The target is a DUF3012 domain-containing protein from Sulfurovum, or possibly one domain of it: MYRVLIACFLMYTTLHAAHCWQIRNEDKRHLCESKFEGKKSCWLIKENDMKAYCEATAEHKNSCWLIKENDLRQMCRAETGF

The starting antibody Fv, numbered sequentially along each chain: VH: QVQLQESGAEVMKPGASVKISCKATGYTLTDHDLEWVKQRPGHGLEWIGEIDFPRDKTYYNEKFKGKATFTADTSSNTAYMQLSSLTSEDSAVYYCARVDEYNVYWGQGTTLTVSS VL: DIELTQSPATLSVTPGDSVSLSCRASQSVREYLHWYQQKSHESPRLLIKYISKSVSGIPSRFSGSGSGTDFTLSINSVETEDFGMYFCQQLRYNSSTFGGGTKLEIK

Modelled complex:
Amino acid sequence: MYRVLIACFLMYTTLHAAHCWQIRNEDKRHLCESKFEGKKSCWLIKENDMKAYCEATAEHKNSCWLIKENDLRQMCRAETGF
Amino acid sequence: QVQLQESGAEVMKPGASVKISCKATGYTLTDHDLEWVKQRPGHGLEWIGEIDFPRDKTYYNEKFKGKATFTADTSSNTAYMQLSSLTSEDSAVYYCARVDEYNVYWGQGTTLTVSS
Amino acid sequence: DIELTQSPATLSVTPGDSVSLSCRASQSVREYLHWYQQKSHESPRLLIKYISKSVSGIPSRFSGSGSGTDFTLSINSVETEDFGMYFCQQLRYNSSTFGGGTKLEIK
């Protein structure tokens, strides 16, 4: 049972990460990947707002205030408490 | 400038424990990830693990679980790695390294010799 | 576990030669591959991050290429200061593995 649960969890995360790989926009893809493949994906993001959002949500950096677009900034703050 | 200063060389007996320090200057230790790496002659580099200070999480290479323990003292801006139950296989140079999106900043290395 | 295999183990060259060092992964590491140089009695130095991205202070003669499982570090016109060890590192999935290294030595 324990090995089955681990195998199911690994299959679940792999299936979700595969959806990230279908994203054509590089920055959006790396943001998606930060949720499943590791937080260092944020460092590949070029667009400033998206990078700040990724750093706050995946790396727990207090970076929401750097986001210029209001709706994304408020989402960032709601998700992180920053 | 970012610098990591490790403690001096250690000579230890089998079965002992040792604590290697890594003092950060030029930045606040808890703002960035810190990695620990082992290097034995002829064996290359081995990743021991990582402290994710911002998220307060620690990741260990499975090989080093039970061997290595990471701690830190924020008041002295210093990270520590304790190695327990030392054997000759623990003889190596040990590095701490700060990792960010621009670079990796390495300590100078701590040579550990475990001899009977 | 992701294994990285570097080849050749040793590469003997004359200053001015251009060389390529290989790093192969047992499974895809996607973009998450770095290259390091380590000279005798020194700490490693980051040369290339994320397959091919430049690092401040690193000479432009160093470049990286590859994808997925097959990666190459190229040194255009090797200089005497370039002799030493070269390591690749994968950093996918909040963990890390280093390759065994390639020694670049003077012929």

All structures and binding outcomes here come from computer prediction rather than measurement.

## Trial 1: heavy 100

Heavy Asp100, in CDR-H3, only grazes target Trp43. What does Asp100Tyr do?

Result: The modelled interaction gets much weaker, and the antibody has no reliable placement on the target. So marginal a contact does not explain the loss; Asp100 may help shape the loop.

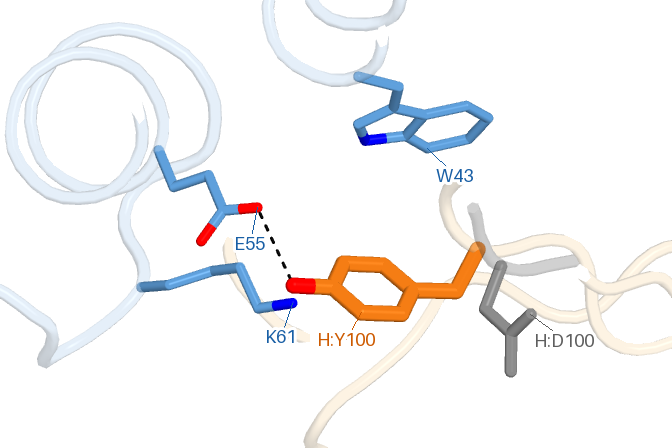
Heavy Asp100Tyr near target Trp43, Glu55 and Lys61, with the old side chain gray, the new one orange and target residues blue. Throughout, dashed lines are the polar contacts of just the one model drawn; the discussion ignores those that don't recur across predictions.

## Trial 2: heavy 101, light 31

Heavy Glu101 rests against target Trp43 and forms a salt bridge with Lys51, close to the like-charged Glu55. Light Glu31, in CDR-L1, hydrogen-bonds to target His30 and touches Leu44. How does heavy Glu101Leu fare with light Glu31His?

Result: Predicted binding weakens sharply, leaving no trustworthy pose. Leucine cannot pair with Lys51, a plausible cost, but either mutation could be responsible.

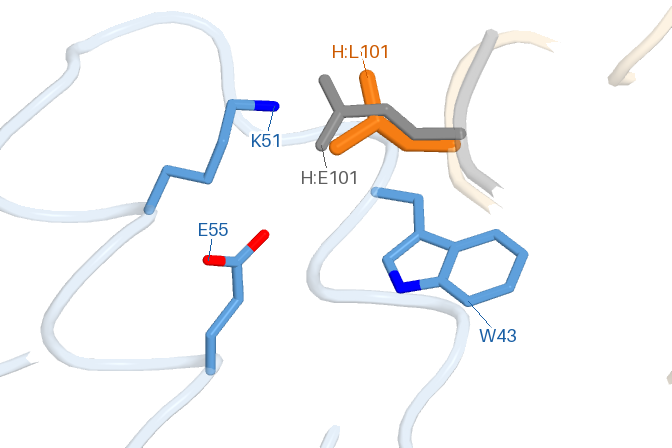
Heavy Glu101Leu with target Trp43, Lys51 and Glu55.

## Trial 3: heavy 99, light 91

Heavy Val99 lies against target Trp43, while light Leu91, in CDR-L3, just reaches target Lys40. What follows from heavy Val99Glu and light Leu91Ile?

Result: The modelled interaction gets stronger, and this design becomes the incumbent, the best so far. Glu99 keeps the Trp43 contact, packs against Lys40 and forms a salt bridge with it. Ile91 also meets Lys40, and light Asn94 gains a hydrogen bond to the backbone of target Lys39. Surrounding Lys40 with complementary charge and packing probably helps, though the mutations' shares are unknown.

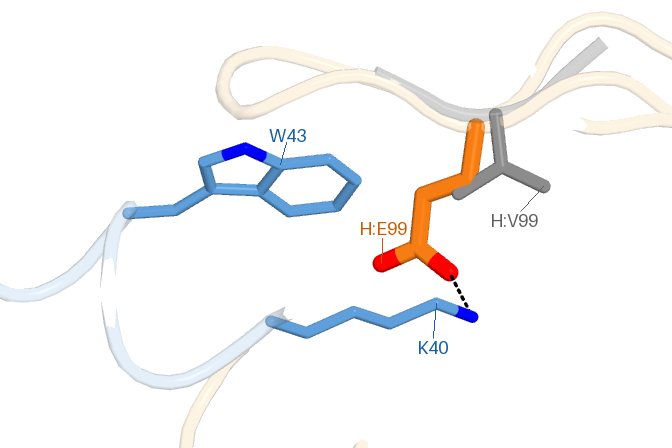
Heavy Val99Glu with target Lys40 and Trp43.

## Trial 4: light 50 and 93

Light Tyr50, in CDR-L2, hydrogen-bonds to the backbone of target Lys40 and leans on Leu44. Light Tyr93 packs against target Glu37, with a hydrogen bond between their backbones. What happens with Tyr50Asp and Tyr93Arg?

Result: The pair weakens the modelled interaction and is dropped. Asp50 retains only the Leu44 contact, and Arg93 merely brushes target Phe36 and Glu37. Heavy-chain salt bridges to target Lys39 and Lys40 also break. Losing the tyrosines' hydrogen bonds may loosen the wider fit.

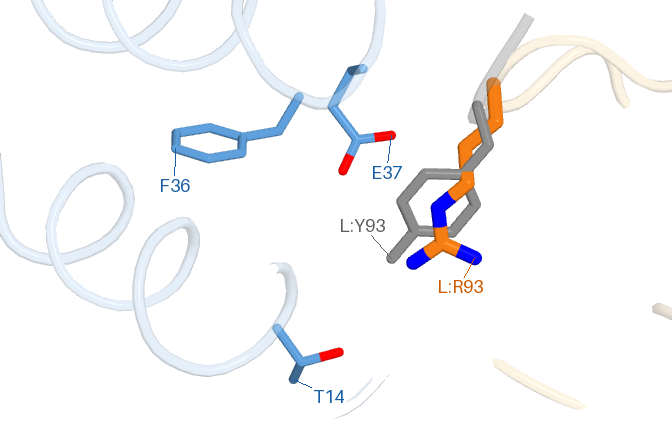
Light Tyr93Arg with target Thr14, Phe36 and Glu37.

## Trial 5: light 32

Light Tyr32 hydrogen-bonds to target Glu33 and Ser41 and packs against Glu37 and Ser41. How does Tyr32Glu change things?

Result: The modelled interaction is far weaker, with no dependable binding geometry. The likely cause is removing the ring and its hydroxyl while placing negative charge beside target glutamates.

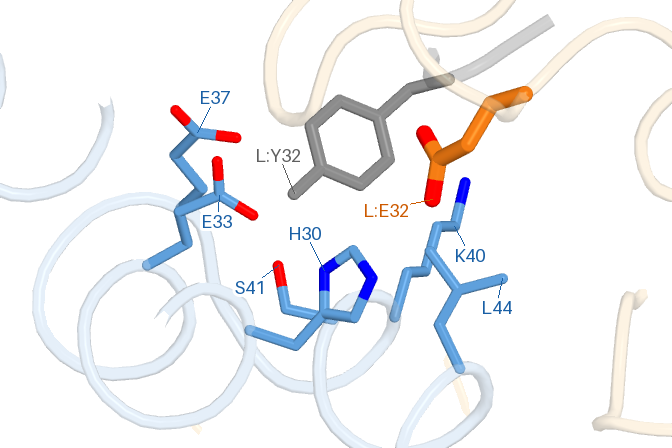
Light Tyr32Glu with target His30, Glu33, Glu37 and Ser41.

## Trial 6: heavy 52

Heavy Asp52, in CDR-H2, forms a salt bridge with target Lys39. What is the effect of Asp52Ser?

Result: Predicted strength is about the same, so the incumbent stays. Ser52 makes no lasting contact. Heavy Asp33 and Glu50 still pair with Lys39, which may make this bridge dispensable.

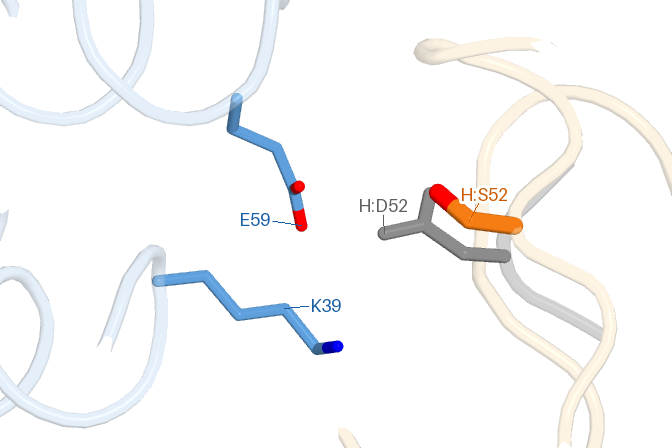
Heavy Asp52Ser with target Lys39 and Glu59.

## Trial 7: heavy 55, light 93

Heavy Arg55 touches target Glu59 but sits near the like-charged Lys39. Light Tyr93 holds target Glu37 through packing and a backbone hydrogen bond. Where do heavy Arg55Ile and light Tyr93Lys lead?

Result: Together they strengthen the modelled interaction, and both are carried forward. Ile55 only skims target His60. Lys93 packs against target Phe36 and Glu37 and keeps a backbone hydrogen bond to Glu37. Light Ile91 gains a backbone hydrogen bond to target Lys40, although heavy Glu35 and Glu50 lose their bridges to Lys40 and Lys39, respectively. A closer CDR-L3 fit or reduced repulsion could explain the gain; neither mutation is isolated.

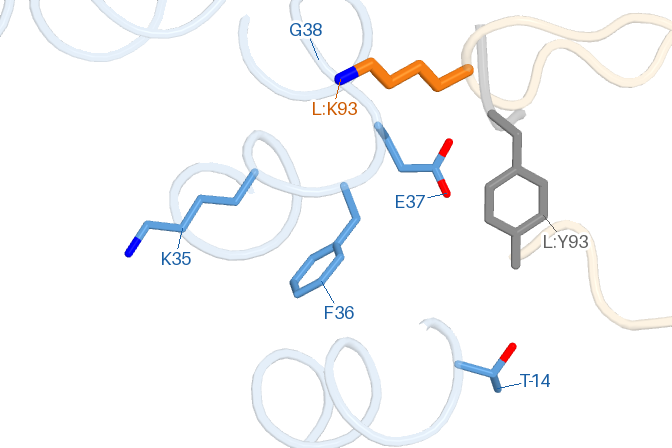
Light Tyr93Lys with target Phe36, Glu37 and Gly38.

## Trial 8: heavy 54, light 30

Heavy Pro54 lightly touches target Lys39, Glu59 and His60. Light Arg30 lies against target Trp21 and forms a salt bridge with Glu33, near the like-charged Arg29. How do heavy Pro54Glu and light Arg30Lys compare with the incumbent?

Result: The modelled interaction gets weaker. Glu54 meets His60, while Lys30 leaves Trp21 and Glu33 to pair with target Glu37. Light Tyr50 loses its hydrogen bond to target Lys40. Arginine's flat tip may suit tryptophan better, and proline may brace CDR-H2, but these effects cannot be separated here.

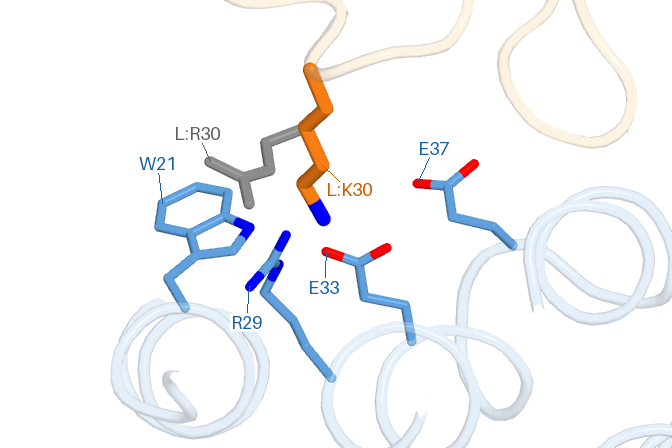
Light Arg30Lys with target Trp21, Arg29, Glu33 and Glu37.

## Trial 9: heavy 33

Heavy Asp33, in CDR-H1, forms a salt bridge with target Lys39. What does Asp33Ser do?

Result: A stronger modelled interaction makes this the new incumbent. Ser33 hydrogen-bonds to Lys39, heavy Glu50 regains its bridge to that lysine, and heavy Ile55 settles against target Glu59. A neutral partner may ease the crowding of negative charges around Lys39 while still holding it.

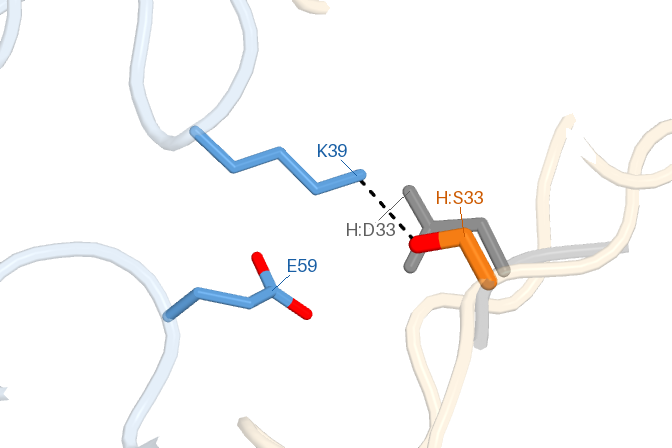
Heavy Asp33Ser with target Lys39 and Glu59.

## Trial 10: light 32

Light Tyr32 hydrogen-bonds to target Glu33 and Ser41 and rests on Glu37. What about Tyr32Ile?

Result: Predicted binding weakens. Ile32 packs against target Lys40 instead, and light Arg30 loses contact with target Trp21. Since glutamate also did worse, the site seems to favor tyrosine's combination of reach, ring and hydroxyl.

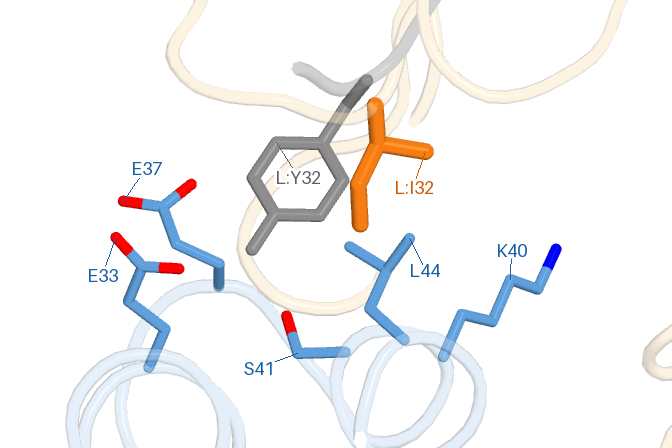
Light Tyr32Ile with target Glu33, Glu37, Lys40 and Ser41.

## Trial 11: heavy 101

Heavy Glu101 contacts target Trp43 and pairs with Lys51, with Glu55 nearby. How does Glu101Tyr fare?

Result: The modelled interaction comes out weaker. Tyr101 keeps the Trp43 contact but loses the salt bridge. Attraction to Lys51 apparently outweighs repulsion from Glu55, which also fits the leucine result in trial 2.

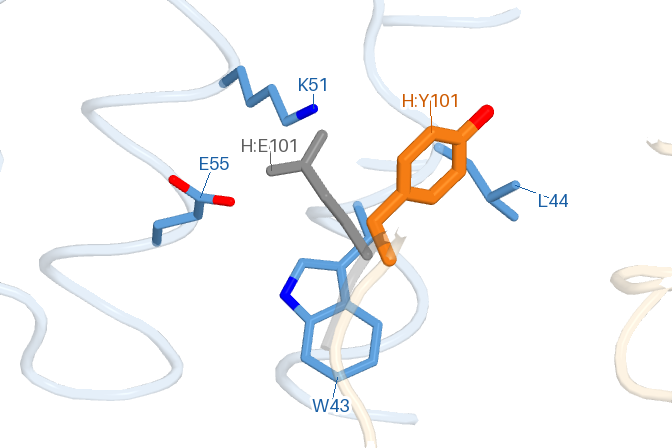
Heavy Glu101Tyr with target Trp43, Lys51 and Glu55.

## Trial 12: heavy 55 and 102

Heavy Ile55 sits against target Glu59, and heavy Tyr102 has no consistent target contact. What comes of Ile55Arg with Tyr102Asp?

Result: The modelled interaction is essentially unchanged, and neither mutation is kept. Arg55 also packs against Glu59, and Asp102 makes no stable contact. Unless their effects cancel, both positions are tolerant, hinting that light Lys93 mattered more in trial 7.

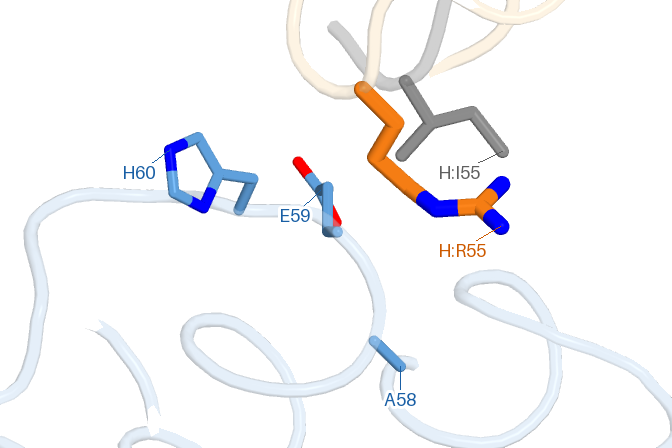
Heavy Ile55Arg with target Ala58, Glu59 and His60.

## Trial 13: heavy 99, light 50

Heavy Glu99 pairs with target Lys40 and touches Trp43. Light Tyr50 hydrogen-bonds to the Lys40 backbone and contacts target Leu44. What do heavy Glu99Asp and light Tyr50Arg do?

Result: They make the modelled interaction much weaker. Both new residues touch Trp43, but their predecessors' bonds to Lys40 vanish, as does position 50's Leu44 contact. Aspartate may be too short and arginine unwelcome beside a lysine; either could dominate.

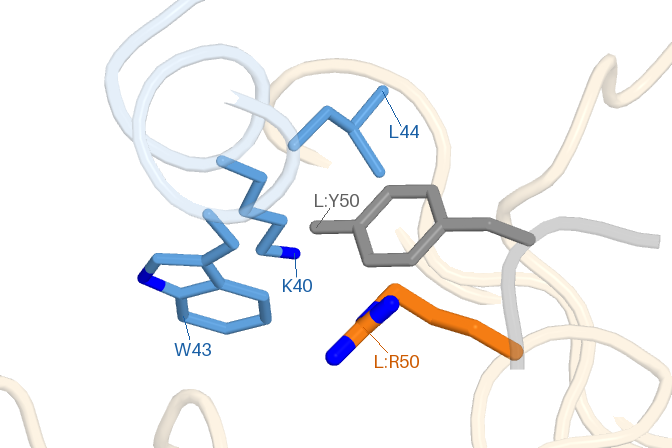
Light Tyr50Arg with target Lys40, Trp43 and Leu44.

## Trial 14: heavy 54

Heavy Pro54 makes only glancing contact with target Glu59 and His60. What follows from Pro54Ser?

Result: The modelled interaction weakens. Ser54 gains a backbone hydrogen bond to His60, but heavy Glu50 and Asp52 lose their bridges to target Lys39, and heavy Ile55 leaves Glu59. Proline's rigidity probably positions its neighbors, consistent with the glutamate result in trial 8.

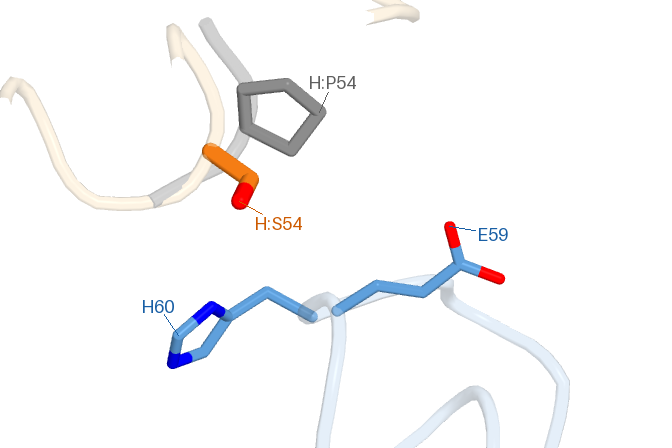
Heavy Pro54Ser with target Glu59 and His60.

## Trial 15: light 50

Light Tyr50 hydrogen-bonds to the backbone of target Lys40 and rests against Leu44. What does Tyr50Met change?

Result: Predicted binding is weaker. Met50 packs against Lys40 and Leu44 but lacks the hydrogen bond. Aspartate and arginine lost it too, suggesting that packing alone cannot replace tyrosine's hydroxyl.

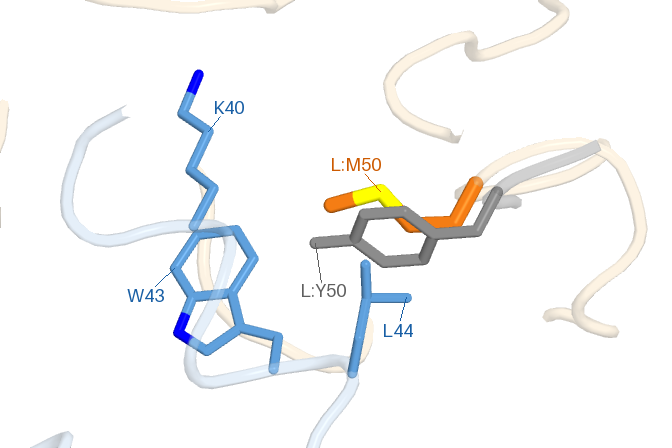
Light Tyr50Met with target Lys40, Trp43 and Leu44.

## The final design

The best design overall comes from trial 9: VH: QVQLQESGAEVMKPGASVKISCKATGYTLTDHSLEWVKQRPGHGLEWIGEIDFPIDKTYYNEKFKGKATFTADTSSNTAYMQLSSLTSEDSAVYYCAREDEYNVYWGQGTTLTVSS VL: DIELTQSPATLSVTPGDSVSLSCRASQSVREYLHWYQQKSHESPRLLIKYISKSVSGIPSRFSGSGSGTDFTLSINSVETEDFGMYFCQQIRKNSSTFGGGTKLEIK

It carries heavy Asp33Ser, Arg55Ile and Val99Glu, with light Leu91Ile and Tyr93Lys. Its modelled interaction is much stronger than the starting design's, with moderate confidence in the predicted interface.

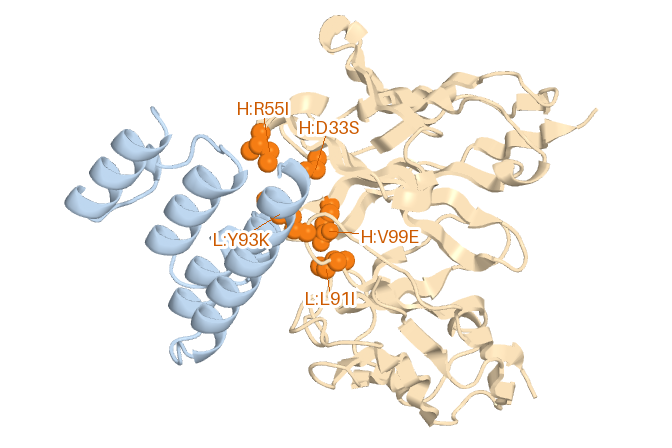
The final complex, with the target pale blue, the binder pale orange and side chains that differ from the start as orange spheres.

## What this target wants

The predictions favor well-placed acids facing the target's lysines: heavy Glu99 at Lys40 and heavy Glu101 at Lys51, both also resting on target Trp43. At target Lys39, they prefer a neutral hydrogen-bonding serine at heavy 33 alongside heavy Glu50 and Asp52, so more negative charge is not always better.

On the light chain, they favor tyrosine at 32 for target Glu33 and Ser41, and at 50 for the Lys40 backbone and Leu44. Light Ile91 packs against target Lys40, while light Arg30, Arg92 and Lys93 bring long, basic side chains to the region of target Glu33 and Glu37, though none of these was tested alone.

Heavy 55 and 102 appear tolerant. The predictions argue against replacing either light-chain tyrosine, especially with an acid at 32, and against removing the charge at heavy 101. They also favor keeping heavy Pro54 and Asp100, which hardly touch the target but may hold their loops in shape.